# Minibinder design review: a Flavobacteriaceae target

The target is a carboxypeptidase regulatory-like domain-containing protein from Flavobacteriaceae.

Target sequence: MKKKILLLLIIFISSCCKEDDTALVCISDCTVVQGQIVTSNGKPLANIPIEFRHNSSRPYSSSIRRIKKATTDENGYYNMEFFIESDELGSEAKGHFELIIDYSRLNGDVYMNNSPFYDINISSINSRDTTITMDFYNPKKAYITVNLNGFNPSTGDDYFRLESFFPSGIKSEKNNIWGFDYLLGYGTSYEATSANSKIDSVLVAENDNNWVSIRRRKDGVGLMDQDTIFFVPENNTIELNFTY

Starting binder: SEEARRRRMLEKMIRKLKIMLKYIEENGLSDDIEEFKRMLNDAKNAFDYGKYDETAEIAEELLEKLEAAL

Modelled complex:
């Protein structure tokens, strides 16, 4: 009777699959994850919550260990010091780490906020006593005007379309801010609705290079994309013109 | 529906390929950029006509070429 109750308690405790170690203090063999979060013009983003966790996939369940959390300081810096468990260490360990940035506190009228949680998977960490630096960028919103002129569809399937793309997310060491995995096209698609369409609110990133892509389908044939990269200054008066 | 799900999956794949191609172009990682642009356009044209088997075939081939360039 007592041994069976103890076994049930052990099994019950073992099936409780969330750990919150964020208050633990690392004493030795510590790993550090640190960096800076900035917006347009490299200005710091203060008071941004960040969490580091390990997610291990298991048959019939998943297990999350919340390892550490931080909030960016007045200069946009964060620092998290923690211990990686032995079953999480190395490229052969099951699961992955996640770093999650919570942009929901930002004013969505000023800052990009289309995906208020930004997360990165880190497939492995191979040693303790290391420092991992990851810097992040979340631009301010800006708007440009685009004129889509001369739309003359032959069929209902023809179109004249605009998409906007801007840099956001993790900064890459490969000396481009667009990053292979993190180019975020958070602008919306826009289409001509008449022969001449003026779109006053094309979403772009303030004080950065932006990429707009034009696609035309004429007489049932999709033409190659026309890509334009251009800088959007603060308080811009940019008005672009494209012809069908 | 299964067709609607496949359509959304292919749309996401085409967008990923467009982003990968732009990264390769901006970093000068391949001499074959114009070929890749034509392949992407061919995939988009097949997609527009609902030719999802053809779209997938072109997209998978393009993905392989873009990954080799990285």
């Amino acid at each position: 009777m007592k041994k069976k109750i103890l076994l049930l308690l052990i099994i019950f405790i073992s099936s409780c699959c969330k750990e919150d170690d964020t208050a633990l203090v690392c004493i030795s063999d510590c790993t550090v994850v640190q960096g800076q979060i900035v917006t347009s013009n490299g200005k710091p983003l203060a008071n941004i919550p960040i969490e580091f966790r390990h997610n291990s996939s298991r048959p019939y369940s998943s297990s999350i260990r919340r390892i550490k959390k931080a909030t960016t300081d007045e200069n946009g810096y964060y620092n998290m010091e923690f211990f990686i468990e032995s079953d999480e260490l190395g490229s052969e360990a099951k699961g992955h780490f996640e770093l999650i940035i919570d942009y929901s506190r930002l004013n969505g009228d000023v800052y990009m906020n289309n995906s208020p949680f930004y997360d990165i998977n880190i497939s492995s960490i191979n040693s303790r006593d290391t420092t991992i630096t990851m810097d992040f960028y979340n631009p301010k919103k800006a708007y440009i005007t685009v004129n889509l002129n001369g739309f003359n569809p032959s069929t209902g399937d023809d179109y004249f379309r605009l998409e906007s793309f801007f840099p956001s997310g993790i900064k890459s060491e490969k000396n481009n801010i667009w990053g292979f995995d993190y180019l975020l096209g958070y602008g919306t698609s826009y289409e001509a609705t008449s022969a001449n369409s003026k779109i006053d609110s094309v979403l772009v990133a303030e004080n950065d290079n932006n990429w707009v892509s034009i696609r035309r389908r004429k007489d049932g044939v999709g033409l190659m994309d026309q890509d334009t990269i251009f800088f959007v200054p603060e308080n811009n008066t940019i008005e672009l013109n494209f012809t069908y | 529906s299964e067709e609607a799900r496949r359509r959304r999956m292919l749309e996401k794949m085409i967008r990923k390929l467009k982003i990968m191609l732009k990264y390769i172009e901006e970093n000068g990682l391949s001499d074959d950029i114009e070929e890749f642009k034509r392949m992407l356009n061919d995939a988009k044209n097949a997609f527009d006509y609902g030719k999802y088997d053809e779209t997938a075939e072109i997209a998978e081939e393009l993905l392989e070429k873009l990954e080799a360039a990285l």

Every structure and binding outcome here is computed rather than measured.

## The charged contacts of both helices

The first variant combines Tyr23Arg, Asn45Ser and Asp48Leu. Binder Tyr23 rests on target Asn176, binder Asn45 hydrogen-bonds to target Arg215 and the Gly222 backbone, and binder Asp48 engages target Tyr159, Arg215 and Arg217. The prediction is strongly affinity-reducing, so the starting binder remains the working design. No reliable pose emerges, possibly in part because leucine cannot replace aspartate's salt bridges.

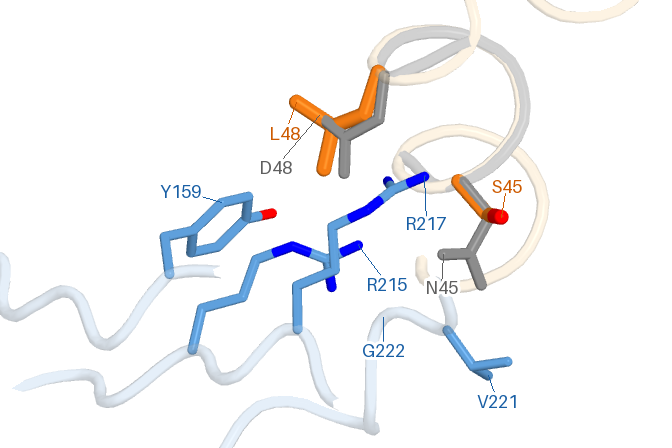
Asp48Leu and Asn45Ser laid onto the earlier pose, with old side chains gray, new ones orange, and target residues including Tyr159, Arg215 and Arg217 blue. Each close-up shows one of several predicted models, with close polar atoms joined by dashes; some don't hold up in repeat predictions, and the text doesn't count them.

Binder Lys18 lies against target Phe165 and Trp211, hydrogen-bonds to Ser213 and pairs with Asp225 and Asp227. Binder Glu26 grazes target Ile229, while binder Glu34 has no lasting partner. Introduce Lys18Thr, Glu26Leu and Glu34Arg, and you get a steep decline in predicted binding. The binder's placement becomes uncertain. Threonine lacks lysine's reach and charge, a plausible but unisolated cause.

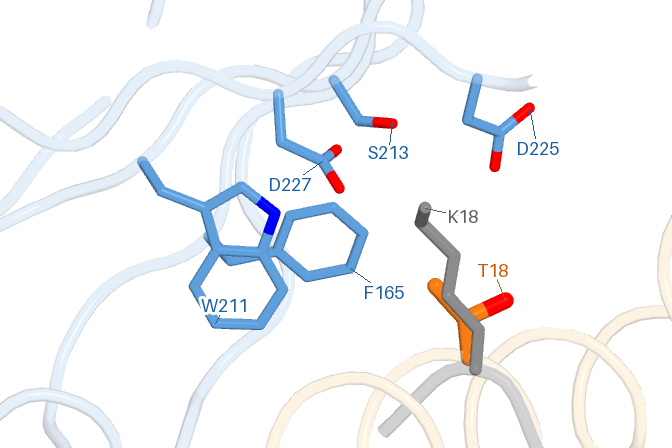
Lys18Thr with target Phe165, Trp211, Ser213, Asp225 and Asp227.

Lys44Arg changes a residue that pairs with target Asp225 and presses against the like-charged Arg215. Against the working design, it likely loses on binding. Arginine keeps those contacts, but binder Lys18 comes off target Phe165, so the cost may be indirect and specific to this background.

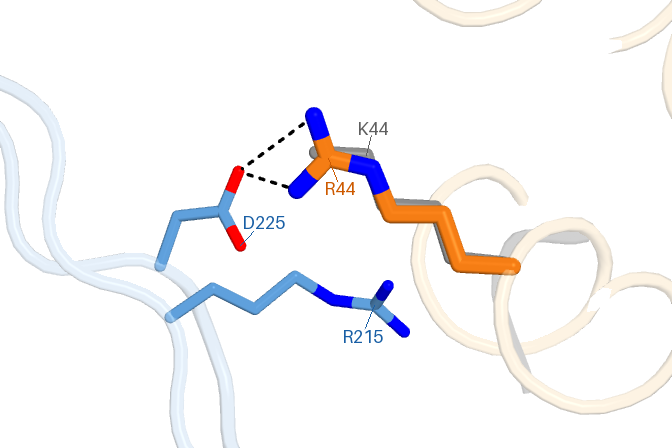
Lys44Arg with target Arg215 and Asp225.

Asn45Ala replaces the amide that bonds to target Arg215 and the Gly222 backbone. It is computed to be sharply affinity-reducing. This mutation alone leaves no dependable pose, suggesting that the amide's hydrogen bonds help position the second helix.

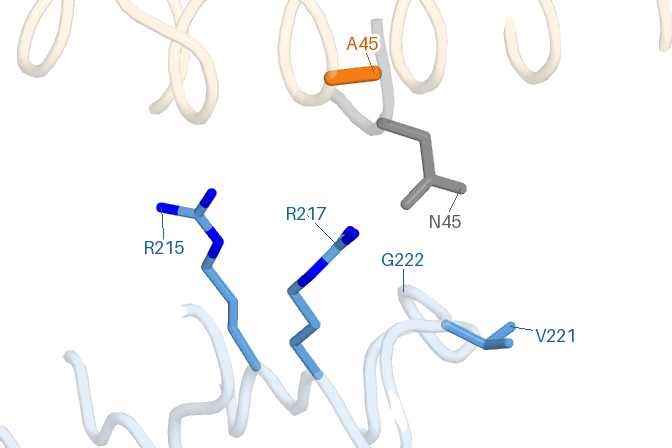
Asn45Ala with target Arg215, Arg217, Val221 and Gly222.

## Around the target's Gly222–Asp225 loop

Binder Arg38 skims target Met224, binder Asn41 touches that methionine and bonds to target Arg215 and Gly222, and binder Lys44 pairs with target Asp225. Introducing Arg38Glu, Asn41Phe and Lys44Gln gives a large drop in modelled binding. The complex is poorly defined, perhaps because phenylalanine cannot supply the hydrogen bonds, nor glutamine the charge.

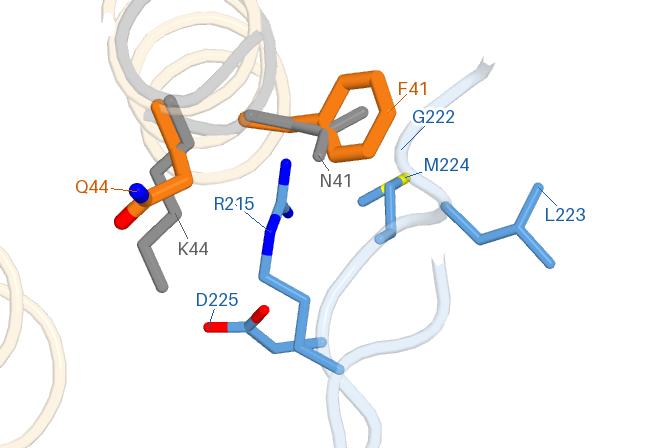
Asn41Phe and Lys44Gln overlaid on the earlier pose, with target Arg215, Gly222, Met224 and Asp225.

Lys37Ile, Asn41Tyr and Lys44Val revisit two of those positions and alter a lysine resting on target Met224. This variant likely loses heavily to the working design on binding. It finds no convincing placement; the loop may need polar partners more than added hydrophobic surface.

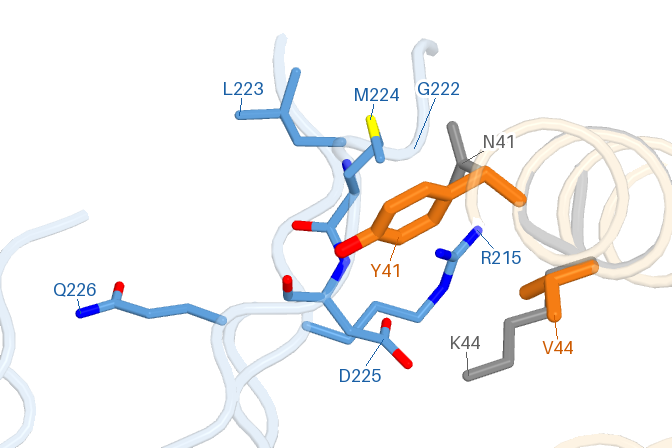
Asn41Tyr and Lys44Val overlaid on the earlier pose, with target Arg215, Gly222, Met224 and Asp225.

Arg15Met, Asn41Asp and Tyr49Ile change, respectively, the partners of target Glu163, of Gly222, and of Arg217 and the Gly220 backbone. The set is predicted to be severely affinity-reducing. Its contacts cannot be read reliably. Methionine forfeits a salt bridge and aspartate cannot donate asparagine's hydrogen bond, but any of the three could be responsible.

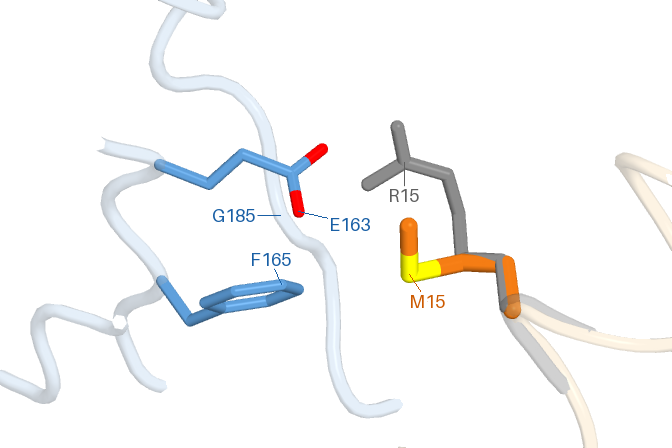
Arg15Met overlaid on the earlier pose, with target Glu163, Phe165 and Gly185.

## The target's Asn175–Ile177 loop and aromatic patch

Binder Tyr23 touches target Asn176, binder Lys44 meets target Arg215 and Asp225, and binder Phe47 makes no consistent contact. Introduce Tyr23Val, Lys44Arg and Phe47Leu, and you get an improvement in predicted binding; all three enter the working design. Val23 nestles against target Asn175, Asn176 and Ile177, and binder Ile19 gains target Phe165. Arg44 stays beside target Arg215 without the salt bridge, and Leu47 remains unengaged. The compact valine may fit the loop better, although no variant isolates it.

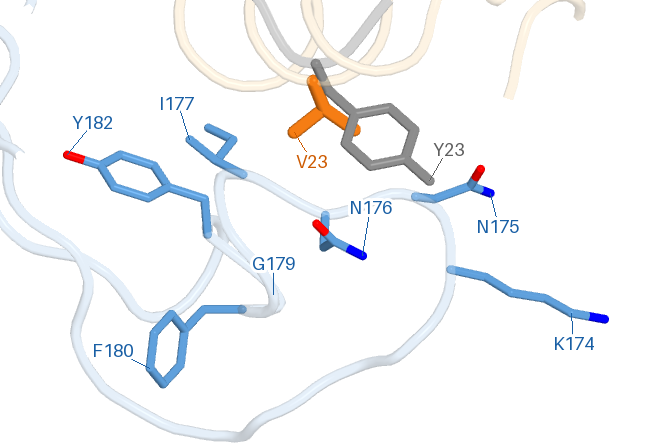
Tyr23Val with target residues including Asn175, Asn176, Ile177 and Phe180.

Binder Lys22 lies across target Ile177, Trp211 and Ile229, while binder Lys37 and Leu40 only brush target Met224 and Asp225, respectively. Against the new working design, Lys22Thr with Lys37Gln and Leu40Trp likely loses by a wide margin on binding. No trustworthy pose results. Threonine may be too short for that surface, or tryptophan too bulky for its site.

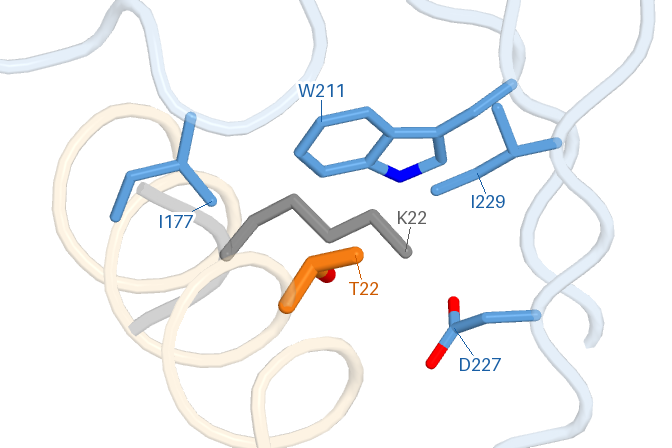
Lys22Thr with target Ile177, Trp211, Asp227 and Ile229.

Leu29Val shortens a binder loop residue that just reaches target Asn175. The prediction is affinity-reducing. Valine has no persistent target contact, though losing so faint a touch hardly explains the result.

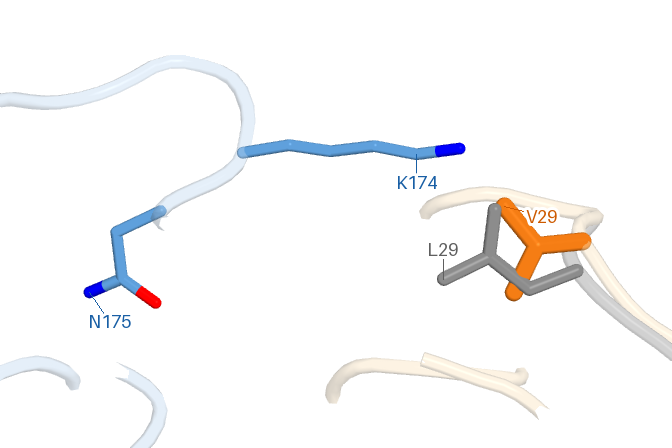
Leu29Val with target Lys174 and Asn175.

Binder Lys18 engages target Phe165, Trp211, Ser213 and Asp225. Binder Asn27 bonds to the backbone of target Asn176 and touches Asn175, which binder Leu29 grazes. Introducing Lys18Ile, Asn27Thr and Leu29Gln brings a large decline in expected binding. Ile18 keeps only target Phe165, and the other two disengage, so lost polar bonds at both sites probably contribute.

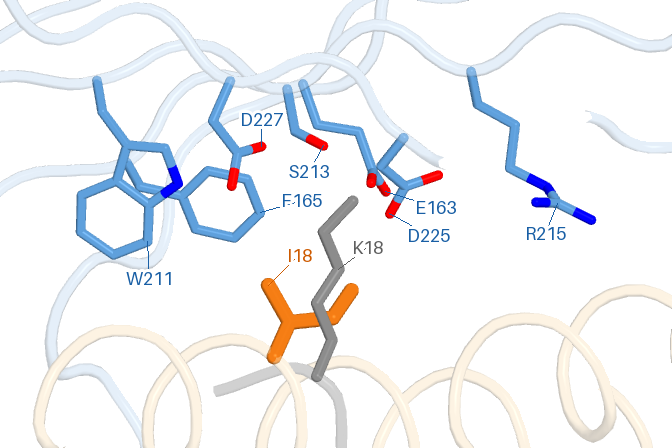
Lys18Ile with target residues including Phe165, Trp211, Ser213 and Asp225.

## The target's Arg215, Arg217 and their neighbours

Tyr49Asp replaces a ring that leans on target Arg217 and hydrogen-bonds to the Gly220 backbone. Against the working design, it likely wins on binding, and it is carried forward. Asp49 forms a salt bridge with target Arg217. That charge pairing apparently outweighs losing both the ring's contacts and the touch of binder Lys22 on target Ile229.

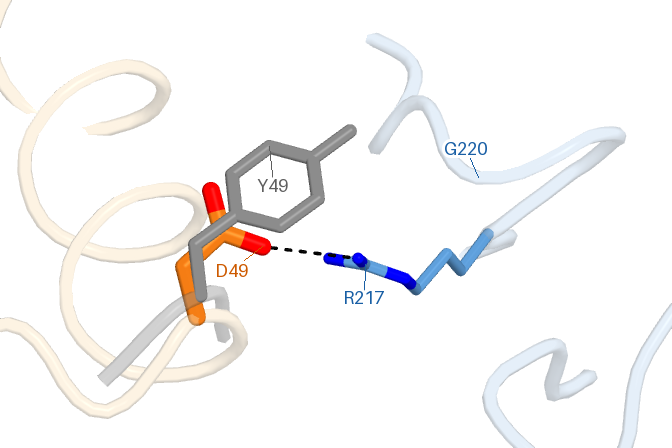
Tyr49Asp with target Arg217 and Gly220.

Arg44Gln, Asp48Glu and Asp49Tyr alter the arginine paired with target Asp225 and both acids paired with target Arg217. Together they are modelled as strongly affinity-reducing. Glu48 adds a salt bridge to target Arg215, but Gln44 and Tyr49 lose theirs, and contacts with target Asn176 and Ile177 slip. Removing the two charges is a plausible cause.

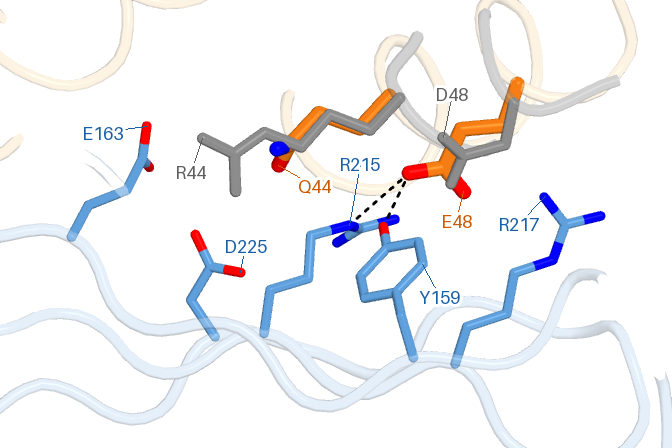
Asp48Glu and Arg44Gln with target Tyr159, Glu163, Arg215, Arg217 and Asp225.

Binder Asp48 hydrogen-bonds to target Tyr159 and pairs with Arg217. Introduce Asp48Glu alone and you get no clear shift in predicted binding, so aspartate stays. Glutamate keeps both partners and also reaches target Arg215. Either acid seems adequate, which points to the other two mutations in the preceding variant.

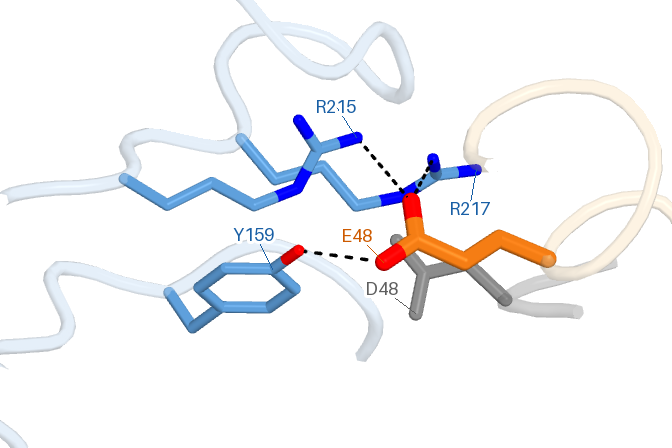
Asp48Glu with target Tyr159, Arg215 and Arg217.

Lys18Leu, Asn41Val and Asp48Leu replace, respectively, polar partners of target Ser213 and Asp225, of Gly222, and of Tyr159 and Arg217. The variant likely falls far behind the working design on binding. Its docking is unresolved, presumably because these hydrocarbon side chains offer neither hydrogen bonds nor salt bridges.

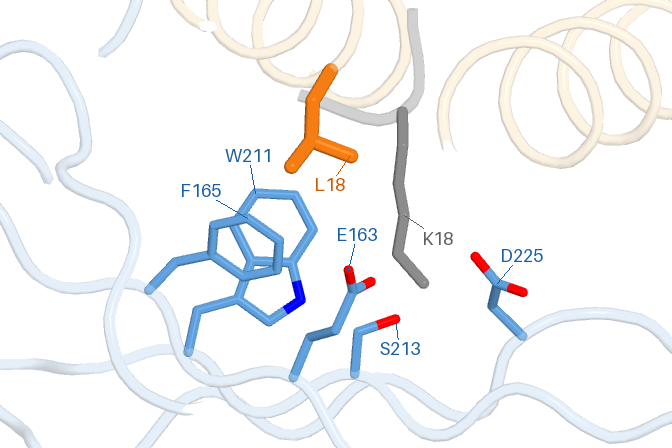
Lys18Leu with target Glu163, Phe165, Trp211, Ser213 and Asp225.

Arg44Lys restores the original residue where arginine meets target Arg215 and Asp225. It is computed to be about affinity-neutral, and arginine is retained. Lysine makes the same contacts; among the changes elsewhere, binder Lys18 gains target Asp227 while binder Lys22 loses target Ile177. In this background, either positive side chain appears to serve.

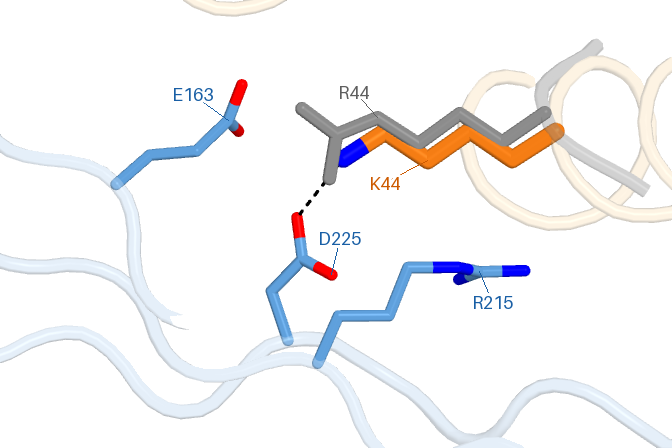
Arg44Lys with target Glu163, Arg215 and Asp225.

## The surface around target Phe165

Binder Arg15 now lies on target Phe165 and Tyr186. Introducing Arg15Tyr leaves modelled binding about level, and it is not adopted. Tyrosine holds only Phe165, while binder Ile19 gains target Trp211 and binder Asn45 settles against target Gly222. These changes may offset one another.

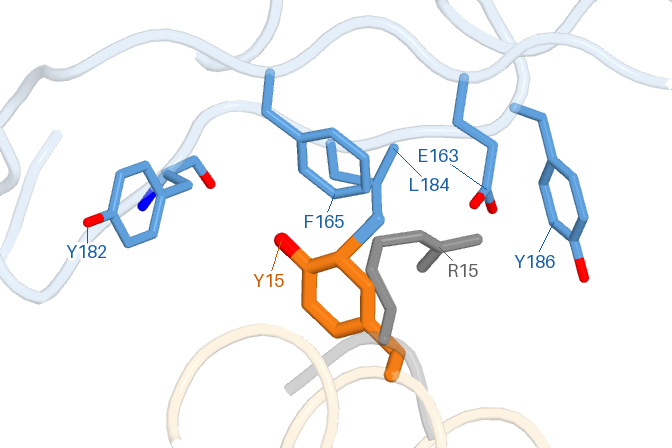
Arg15Tyr with target residues including Phe165, Leu184 and Tyr186.

Ile19Leu reshapes a side chain touching target Phe165 and Leu184. Against the working design, it likely ties on binding, so isoleucine stays. Leucine trades target Leu184 for Trp211, and binder Lys22 gains target Ile229 but loses its bridge to Asp227. The patch seems to accept either hydrophobic shape.

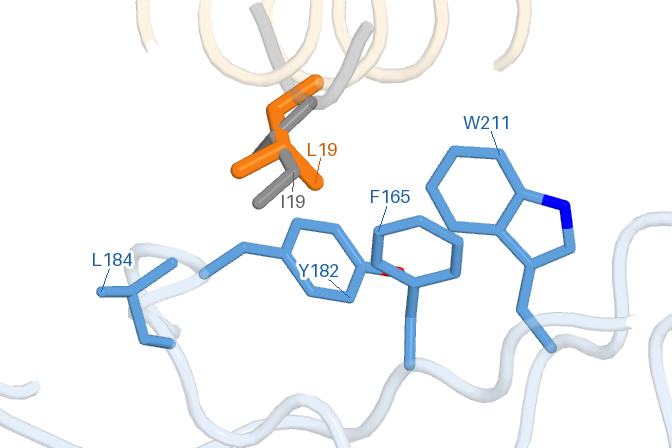
Ile19Leu with target Phe165, Tyr182, Leu184 and Trp211.

## The whole interface

The best design carries Tyr23Val, Lys44Arg, Phe47Leu and Tyr49Asp. It is predicted to bind far better than the starting binder, with a confidently modelled interface.

Final binder: SEEARRRRMLEKMIRKLKIMLKVIEENGLSDDIEEFKRMLNDARNALDDGKYDETAEIAEELLEKLEAAL

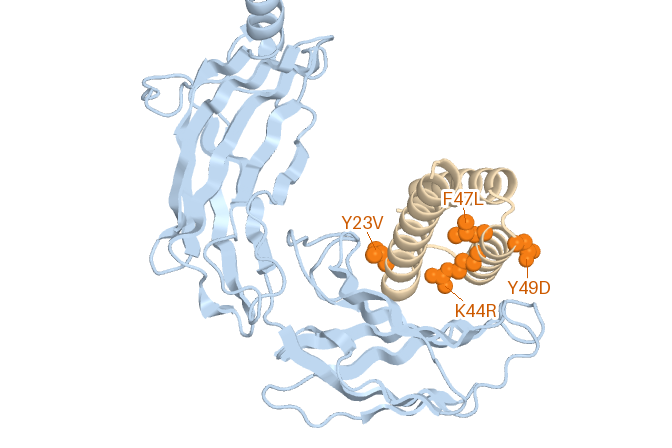
The final complex, with the target pale blue, the binder pale orange and side chains that differ from the start as orange spheres.

On the binder's first helix, the predictions favor Lys18, whose long chain covers target Phe165 and Trp211 while its charged tip reaches Ser213 and Asp225. Binder position 19 takes isoleucine or leucine, and position 15 arginine or tyrosine. Toward the target's Asn175–Ile177 loop, the favored binder has a long Lys22, a compact Val23 and a hydrogen-bonding Asn27, although these positions, like 18, are tested only in combination. Leucine is preferred to valine at binder position 29.

On the second helix, the predictions favor asparagines at 41 and 45 for the backbone of target Gly222, a positive residue at 44 for target Asp225, and either acid at 48 plus aspartate at 49 for target Arg217. Single mutations support Asn45 and Asp49 most directly. The main thing to avoid is a nonpolar side chain at binder position 18, 41, 44, 45 or 48: every variant containing one is predicted to bind far worse.